# Designing a minibinder for a bacterial radical SAM protein

Target, a bacterial radical SAM protein: MTHSLHREGNLESLERDYVLFIYPARGFNYKGSAPKVRHLVELLYQAGPVNMIPTSLRRNMYSGVTNEEILESITVEGTRVYSVFNDREKLKQALILLKEADEGISIMVSGITDRVRELTAELGINPHMINLSLGIHGRTDRLAPADIRQFTTMCGHGVVSPHLVKDMLRRVKTGKVSAWDGSVLLAEPCTCGIFNPCRSAELLREKSPLYTVDRW

Starting binder: SDDLDFEDRIFFTARYYDGEGKNITLFKEGDKIYAEDDDGNIVEITQDEYNLLIDAALKNLWSTMQVLFPPQ

Structure prediction before any mutation:
């Protein structure tokens, strides 16, 4: 849950960023959950996430893993699936499919609060709970700059380092790497599959011309 | 603001730079509002206190909602 609670950015950037979790309920639905989760993943493929991986694999969609390998990996009860959408209507399609399947598996969505609330209202869904951030506290003078944190907060484990982000900004600025290829490289350390390479590519295109070693 | 209406619980997470987070859970029973900390201590809070917490949290754009089938 908290992996995606702290995504940073402005409204324009964050409007195209959603994380959808297939998240079996501990002690309730673990028994028999693997085939249910596989079915829900098949439905997610129809909606078209821009990143997705089950917790049974330590990879992401861009690592060469096939759809068959993803489905075959879901054998353990309680396996979770993390997925990313960059399009509200594709997320809406996913939620319709998951709701109609009615497998009894918990579904969580991370995104801009008002945008997710609008979507659930359109679908007649009453959310069961919400997790809200009160922000980051303590030694905040040690945080990377805000422009860098827009990338690093797309992985809640902190494995997408500020140094890697600065390197990609420089390489994109100098034409050594495309924004897309840079984003796939940024996503590689985030093996839980919640990094959004589409949003990352937009951010690299926007920010790389402005990047300077002395200022960032 | 009291426009945030969820069936079960509202969770607040505060993170510290050193990596340890703290959570507060709000829930309602009838007309009363309660807050529970990570140690299970429960106190009643006022509507004004509830509104202050919600307003502070809503300054952050991003949240996570459980939209289908609640956890046990």
């Amino acid at each position: 849950m908290t992996h995606s609670l702290h995504r940073e950015g402005n409204l324009e950037s964050l409007e195209r960023d959603y994380v959808l979790f297939i998240y079996p309920a501990r002690g309730f639905n673990y028994k028999g959950s693997a085939p249910k989760v596989r079915h829900l993943v098949e439905l997610l493929y129809q909606a078209g996430p821009v990143n997705m991986i089950p917790t049974s694999l330590r990879r992401n969609m861009y690592s060469g893993v096939t759809n068959e390998e993803i489905l075959e990996s879901i054998t353990v009860e309680g396996t979770r699936v993390y997925s990313v959408f960059n399009d509200r209507e594709k997320l809406k399609q996913a939620l319709i499919l998951l709701k109609e399947a009615d497998e009894g598996i918990s579904i969580m969505v991370s995104g801009i609060t008002d945008r997710v609330r609008e979507l659930t209202a359109e679908l007649g869904i009453n959310p069961h709970m919400i997790n809200l951030s009160l922000g980051i506290h303590g030694r905040t003078d040690r945080l990377a700059p805000a422009d860098i944190r827009q990338f690093t907060t797309m992985c809640g484990h902190g494995v997408v380092s500020p140094h890697l982000v600065k390197d990609m900004l420089r390489r994109v600025k100098t034409g050594k790497v495309s924004a897309w290829d840079g984003s796939v490289l940024l996503a590689e350390p985030c093996t839980c599959g919640i990094f959004n390479p589409c949003r990352s590519a937009e951010l690299l295109r926007e920010k790389s011309p402005l990047y300077t070693v002395d200022r960032w | 603001s009291d426009d945030l209406d969820f069936e079960d619980r509202i969770f607040f997470t505060a993170r510290y730079y050193d990596g340890e987070g703290k959570n507060i859970t709000l829930f309602k029973e009838g007309d009363k509002i309660y807050a529970e900390d990570d140690d299970g201590n429960i106190v009643e809070i006022t509507q004004d206190e509830y509104n202050l917490l919600i307003d502070a949290a809503l300054k952050n754009l991003w949240s996570t909602m459980q939209v289908l089938f609640p956890p046990q």

All structures and binding outcomes here are computed predictions, and none comes from an experiment.

## The binder's first strand and the loops

What does F11I, in the binder's first strand, do to the starting design?

Prediction: It is expected to boost binding and is carried forward. Both side chains lie against target M129 and N131, with backbone hydrogen bonds to target I130 and L132. These unchanged contacts do not explain the gain, though isoleucine's preference for strands may help.

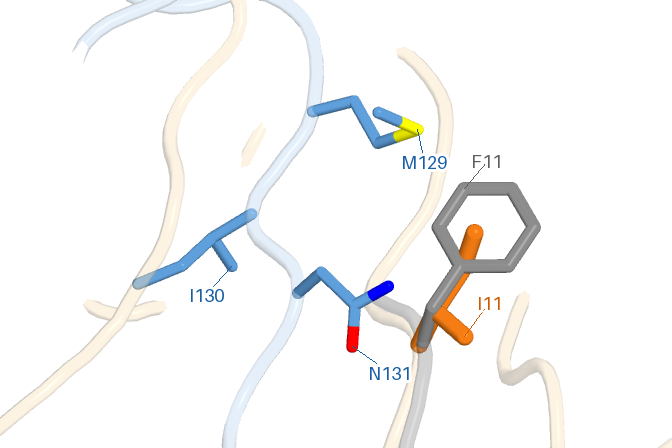
F11I beside target M129, I130 and N131, with the old side chain gray, the new one orange and target residues blue. The close-ups each come from a single predicted structure, whose polar contacts are dashed; the text goes by what most predictions agree on, which may be fewer bonds.

How do R9F, R15W, S63H and P71N together compare with the best design so far?

Prediction: Modelled binding is about the same, so none is kept. The tryptophan spreads over target H3 to H6, but binder position 9 loses its backbone hydrogen bond to target I130, and position 63 its bond to target T113. Gains and losses may cancel.

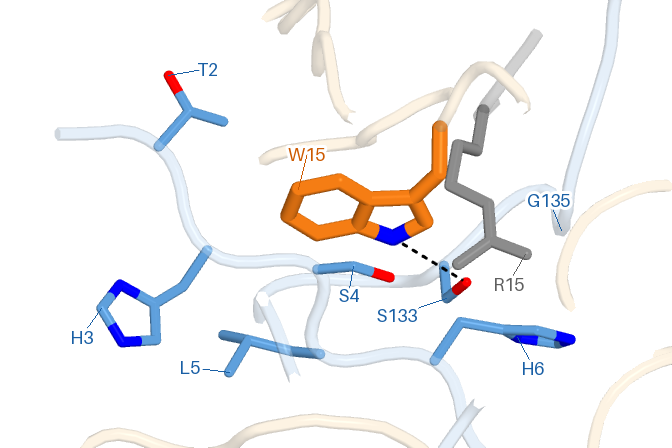
R15W beside target H3 to H6, S133 and G135.

What about R9I alone?

Prediction: Computed binding hardly moves, and arginine stays. Isoleucine preserves the contact with target M129 and the backbone pairing with target I130, suggesting that the charge matters little.

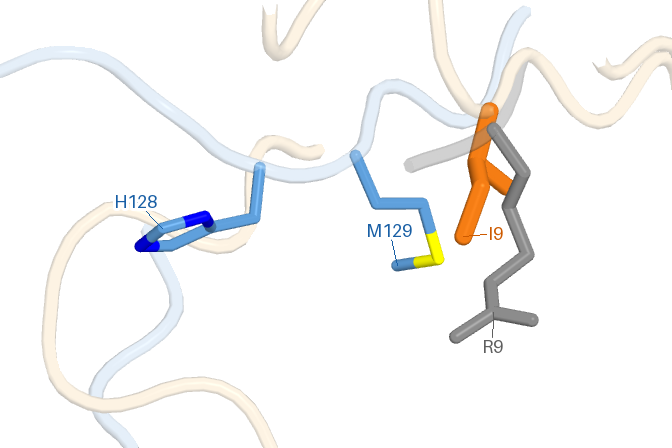
R9I beside target H128 and M129.

What follows from the loop substitutions R15E and F69M?

Prediction: This is a comparable predicted binder, and neither is adopted. Glutamate loses target I136 but keeps the backbone bonds to target G135 and H137. Methionine touches target H128 as phenylalanine does, though without the hydrogen bond.

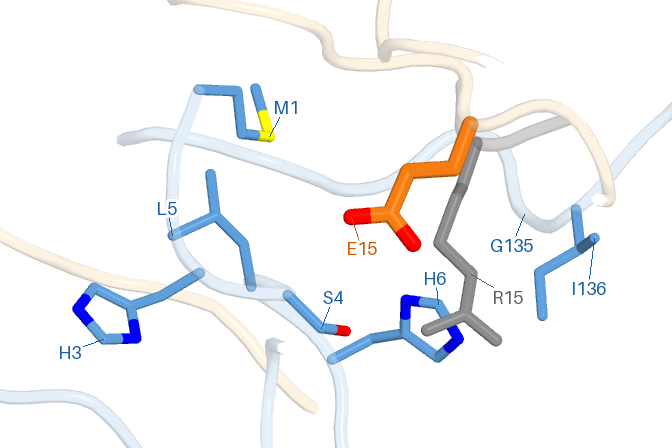
R15E beside target H6, G135 and I136.

And F69T by itself?

Prediction: Expected binding stays level, so phenylalanine remains. Threonine gives up the hydrogen bond to target H128 and only grazes that residue and target S106. In this pose, the position seems to contribute little.

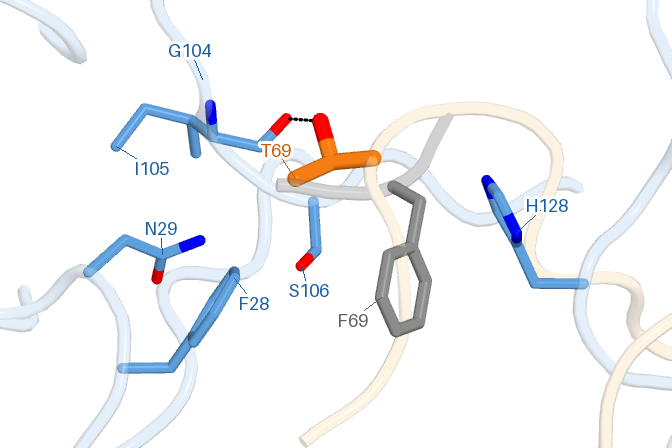
F69T beside target S106 and H128.

## The first helix and the loop after it

What does E7V do in the loop leading into the first strand?

Prediction: It makes a better predicted binder and is kept. Glutamate hydrogen-bonds to target H128, whereas valine rests along target P127, H128, M129 and I130. This largely nonpolar stretch probably suits a hydrophobic side chain better than a charged one.

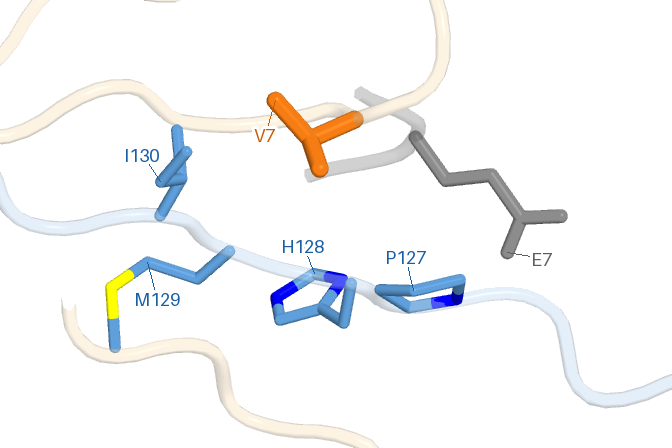
E7V beside target P127 to I130, with the old binder laid onto the new pose.

How does D3Y, in the first helix, combine with M65T in the fifth strand?

Prediction: The pair is predicted to boost binding, and both carry forward. Binder position 3 trades a backbone hydrogen bond to target R117 for tyrosine contacts with target T113 and I130. Threonine retains target V109 and P127 but loses T113, V116 and I130. The ring may cover surface that methionine vacates, though neither substitution is tested alone.

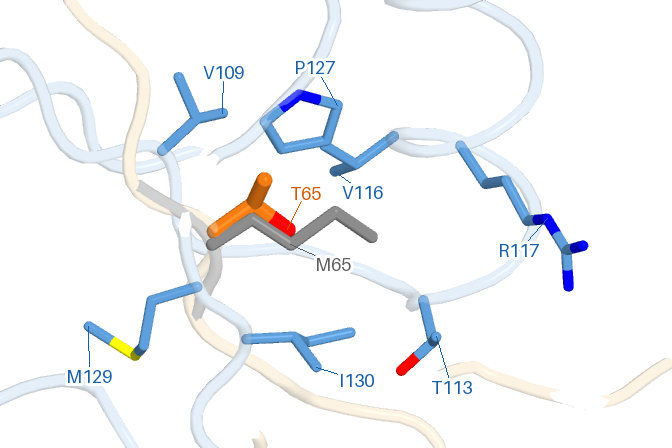
M65T beside target V109, T113, V116, P127 and I130.

## The interface strands and their flanking loops

What happens with I10Y, I11Y, A56I and F69I?

Prediction: This is a far poorer predicted binder and is set aside. Both tyrosines keep the strand's contacts, while position 56 loses only a faint touch on target L134. In the best design so far, binder F69 now nestles among target L98, K99, I107 and I125; isoleucine finds no lasting partner. That loss may contribute, but it is not isolated.

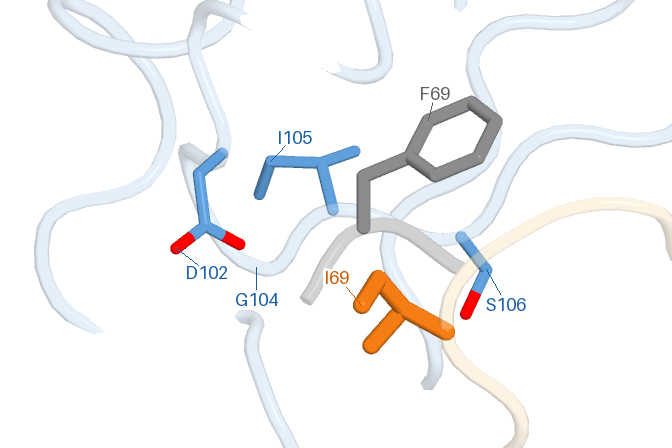
F69I beside target D102, G104, I105 and S106, with the old binder laid onto the new pose.

Where do F6I, D8F, R9N and Y17E lead?

Prediction: They are expected to diminish binding sharply, and none is kept. Binder position 6 lets go of target R117 and P127, and position 8 loses its backbone bond to target H128. Glutamate at 17 still meets target R139 but no longer reaches R142 or L143. Any of these losses could matter.

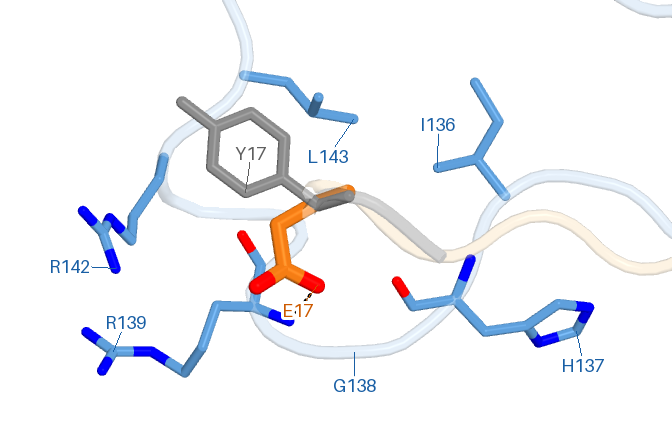
Y17E beside target H137, R139, R142 and L143.

What do L61I and L68D do, on either side of the fifth strand?

Prediction: They leave modelled binding much as it is and are not adopted. Isoleucine adds target I112 to the existing contacts with target L11 and L14. Aspartate leaves target G104 and I105 for H128 and a hydrogen bond to S106, plausibly an even exchange.

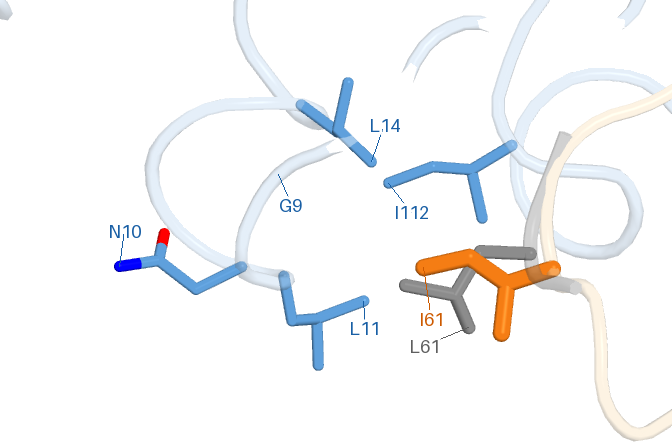
L61I beside target L11, L14 and I112.

How does a variant with I11V, F12G, T13K and L68P fare?

Prediction: It is a much poorer predicted binder and is dropped. Binder positions 11 to 13 lose their steady contacts, including backbone pairing with target I130, L132 and L134, and the pose shifts. Proline sits by target N126 to H128 instead of G104 and I105. Flexible glycine may destabilize the strand, although the effects cannot be separated.

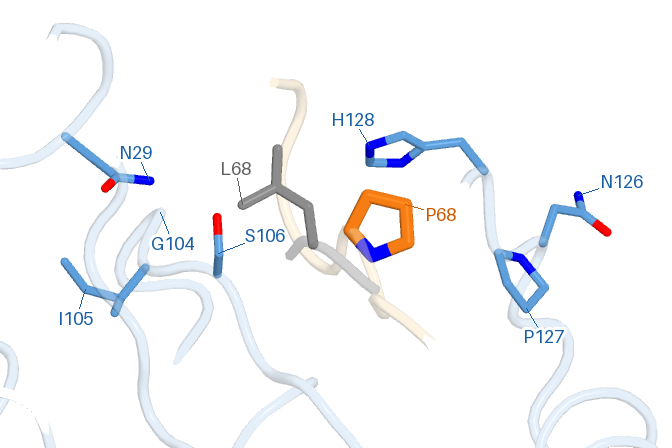
L68P beside target G104, I105 and N126 to H128.

What comes of W62F and T65M, both in the fifth strand?

Prediction: Computed binding is essentially unchanged, and the variant is not retained. Phenylalanine fills much of tryptophan's site by target R7, L14 and D17, but lacks the ring NH to bond with the backbone of target S4. Methionine adds target T113, V116, R117 and I130, perhaps compensating.

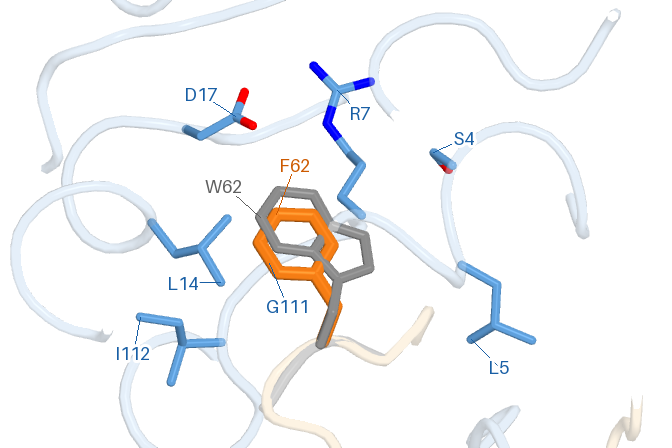
W62F beside target S4, R7, L14 and D17.

## Around target P127 and I130

What is the effect of F6M, F12L, T65M and L68Q together?

Prediction: They give a better predicted binder, and all are carried forward. Binder M65 adds target R117 and I130, while binder Q68 gains a hydrogen bond to target S106. Binder M6 keeps target R117 and swaps P127 for N126, and binder L12 holds on to target L132 and L134. The added packing and polar bond may both help, but no single substitution can be credited.

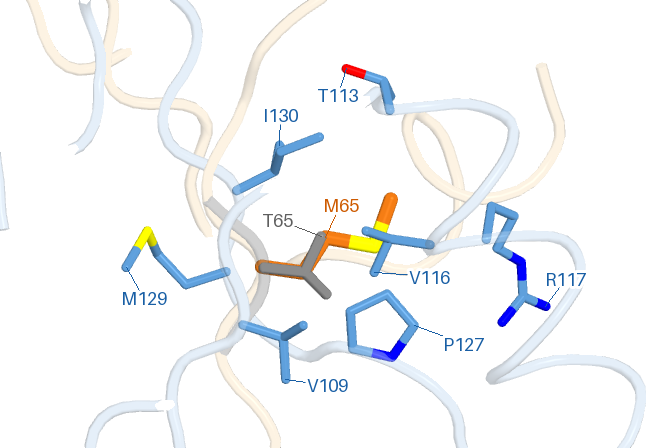
T65M beside target V109, R117, P127 and I130.

Does V67L, in the fifth strand, change anything?

Prediction: It is expected to diminish binding, so valine stays. Leucine keeps the backbone bond to target I107 and still touches target I125 and P127, but its side chain exchanges I107 for T120. The more compact, beta-branched valine may fit this strand position better.

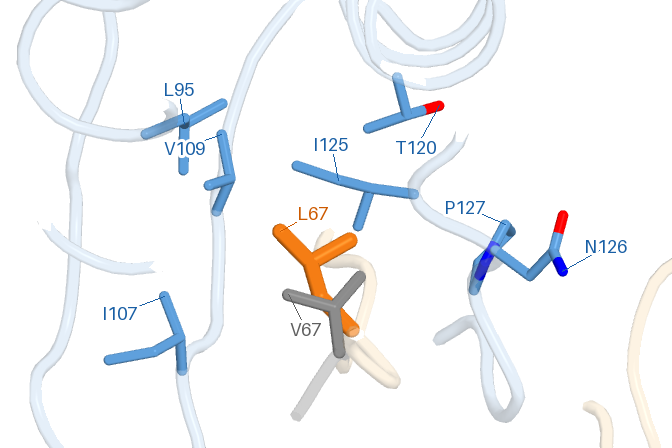
V67L beside target I107, T120, I125 and P127.

How does the design respond to V7G?

Prediction: It becomes a far poorer predicted binder, and valine is retained. Where valine spans target P127 to I130, glycine merely brushes P127, and binder I10 and S63 also lose contact with target I130. Together with E7V, this suggests that nonpolar bulk matters here, beyond simply removing a charge.

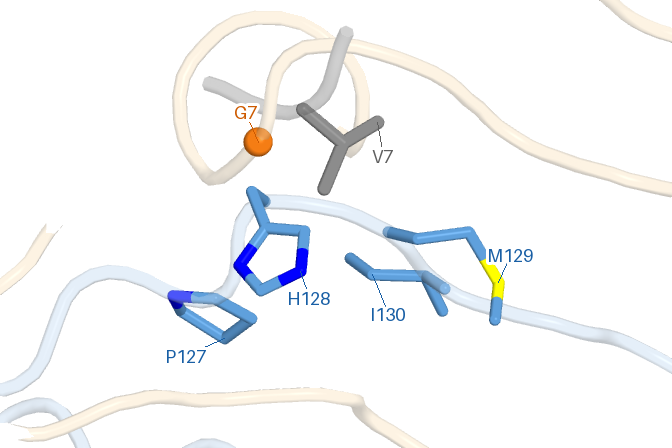
V7G beside target P127, H128, M129 and I130.

What results from Y3L, D8V, S63A and F69G?

Prediction: The set is predicted to diminish binding and is left behind. Leucine loses tyrosine's hold on target T113 and I130, alanine cannot make serine's hydrogen bond to target T113, and glycine vacates the patch around target L98 and I107. Position 8 keeps its backbone bond to target H128. The cost may be shared among the losses.

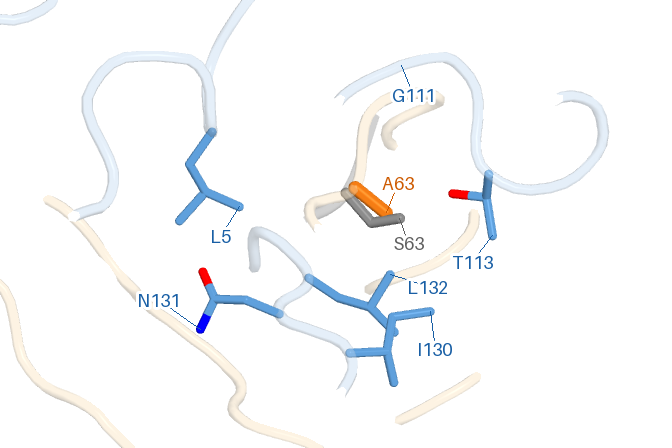
S63A beside target G111, T113 and I130.

How do R15T, A57Y, Q66S and V67S compare with the best design so far?

Prediction: They greatly diminish modelled binding, and none is kept. Threonine loses target H6 and I136, and position 57 moves from target L132 to L134. Both serines preserve backbone pairing, but binder S66 loses target M108, and binder S67 gives up side-chain contact with target I107, I125 and P127 while bonding to the backbone of N126. Reduced nonpolar contact is a plausible cause.

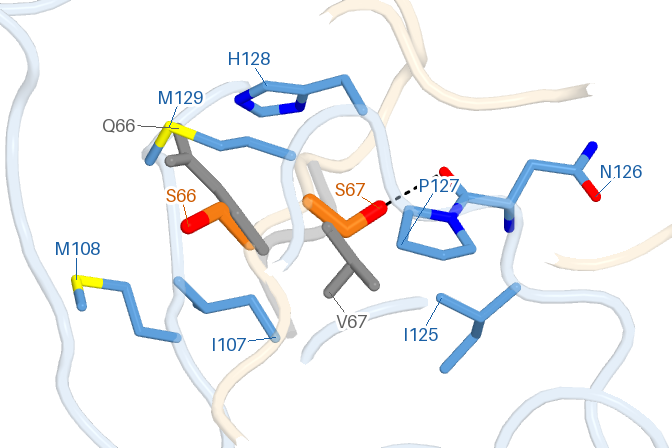
Q66S and V67S beside target I107, M108, I125, P127 and H128.

## What this target wants from a binder

The best design overall carries D3Y, F6M, E7V, F11I, F12L and L68Q, with position 65 back at methionine. It is a far better predicted binder than the start, and its interface is modelled with confidence.

Final binder: SDYLDMVDRIILTARYYDGEGKNITLFKEGDKIYAEDDDGNIVEITQDEYNLLIDAALKNLWSTMQVQFPPQ

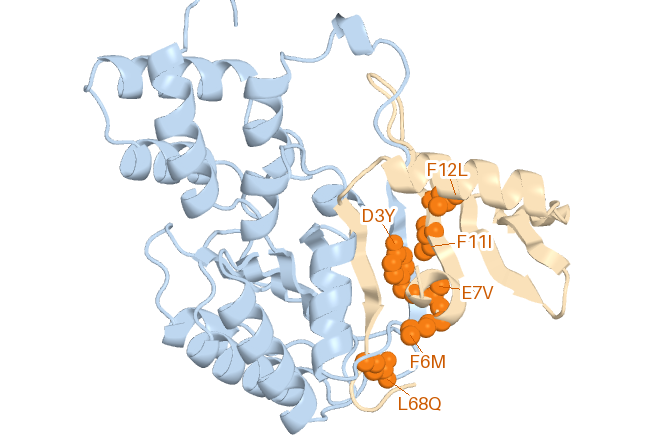
The final complex, with the target pale blue, the binder pale orange and side chains that differ from the start as orange spheres.

The predictions favor a binder that pairs its backbone with the target's. Binder residues 8 to 17 follow target H128 to H137, while binder residues 61 to 67 follow target T113 back to I107.

The clearest side-chain preferences are for beta-branched, nonpolar residues: valine at binder position 7 over target P127 to I130, isoleucine at 11 by target M129, and valine at 67 by target I107. Combined substitutions give less direct support for tyrosine at binder positions 3 and 17, glutamine at 66, and phenylalanine at 69 when it reaches target L98 and I107. Binder positions 9 and 15 appear more tolerant, and position 68 can accommodate a polar partner for target S106.

The predictions argue against glycine or glutamate at binder position 7, leucine at 67, and combinations that strip nonpolar contacts or pull binder residues 11 to 13 away from the target's strand.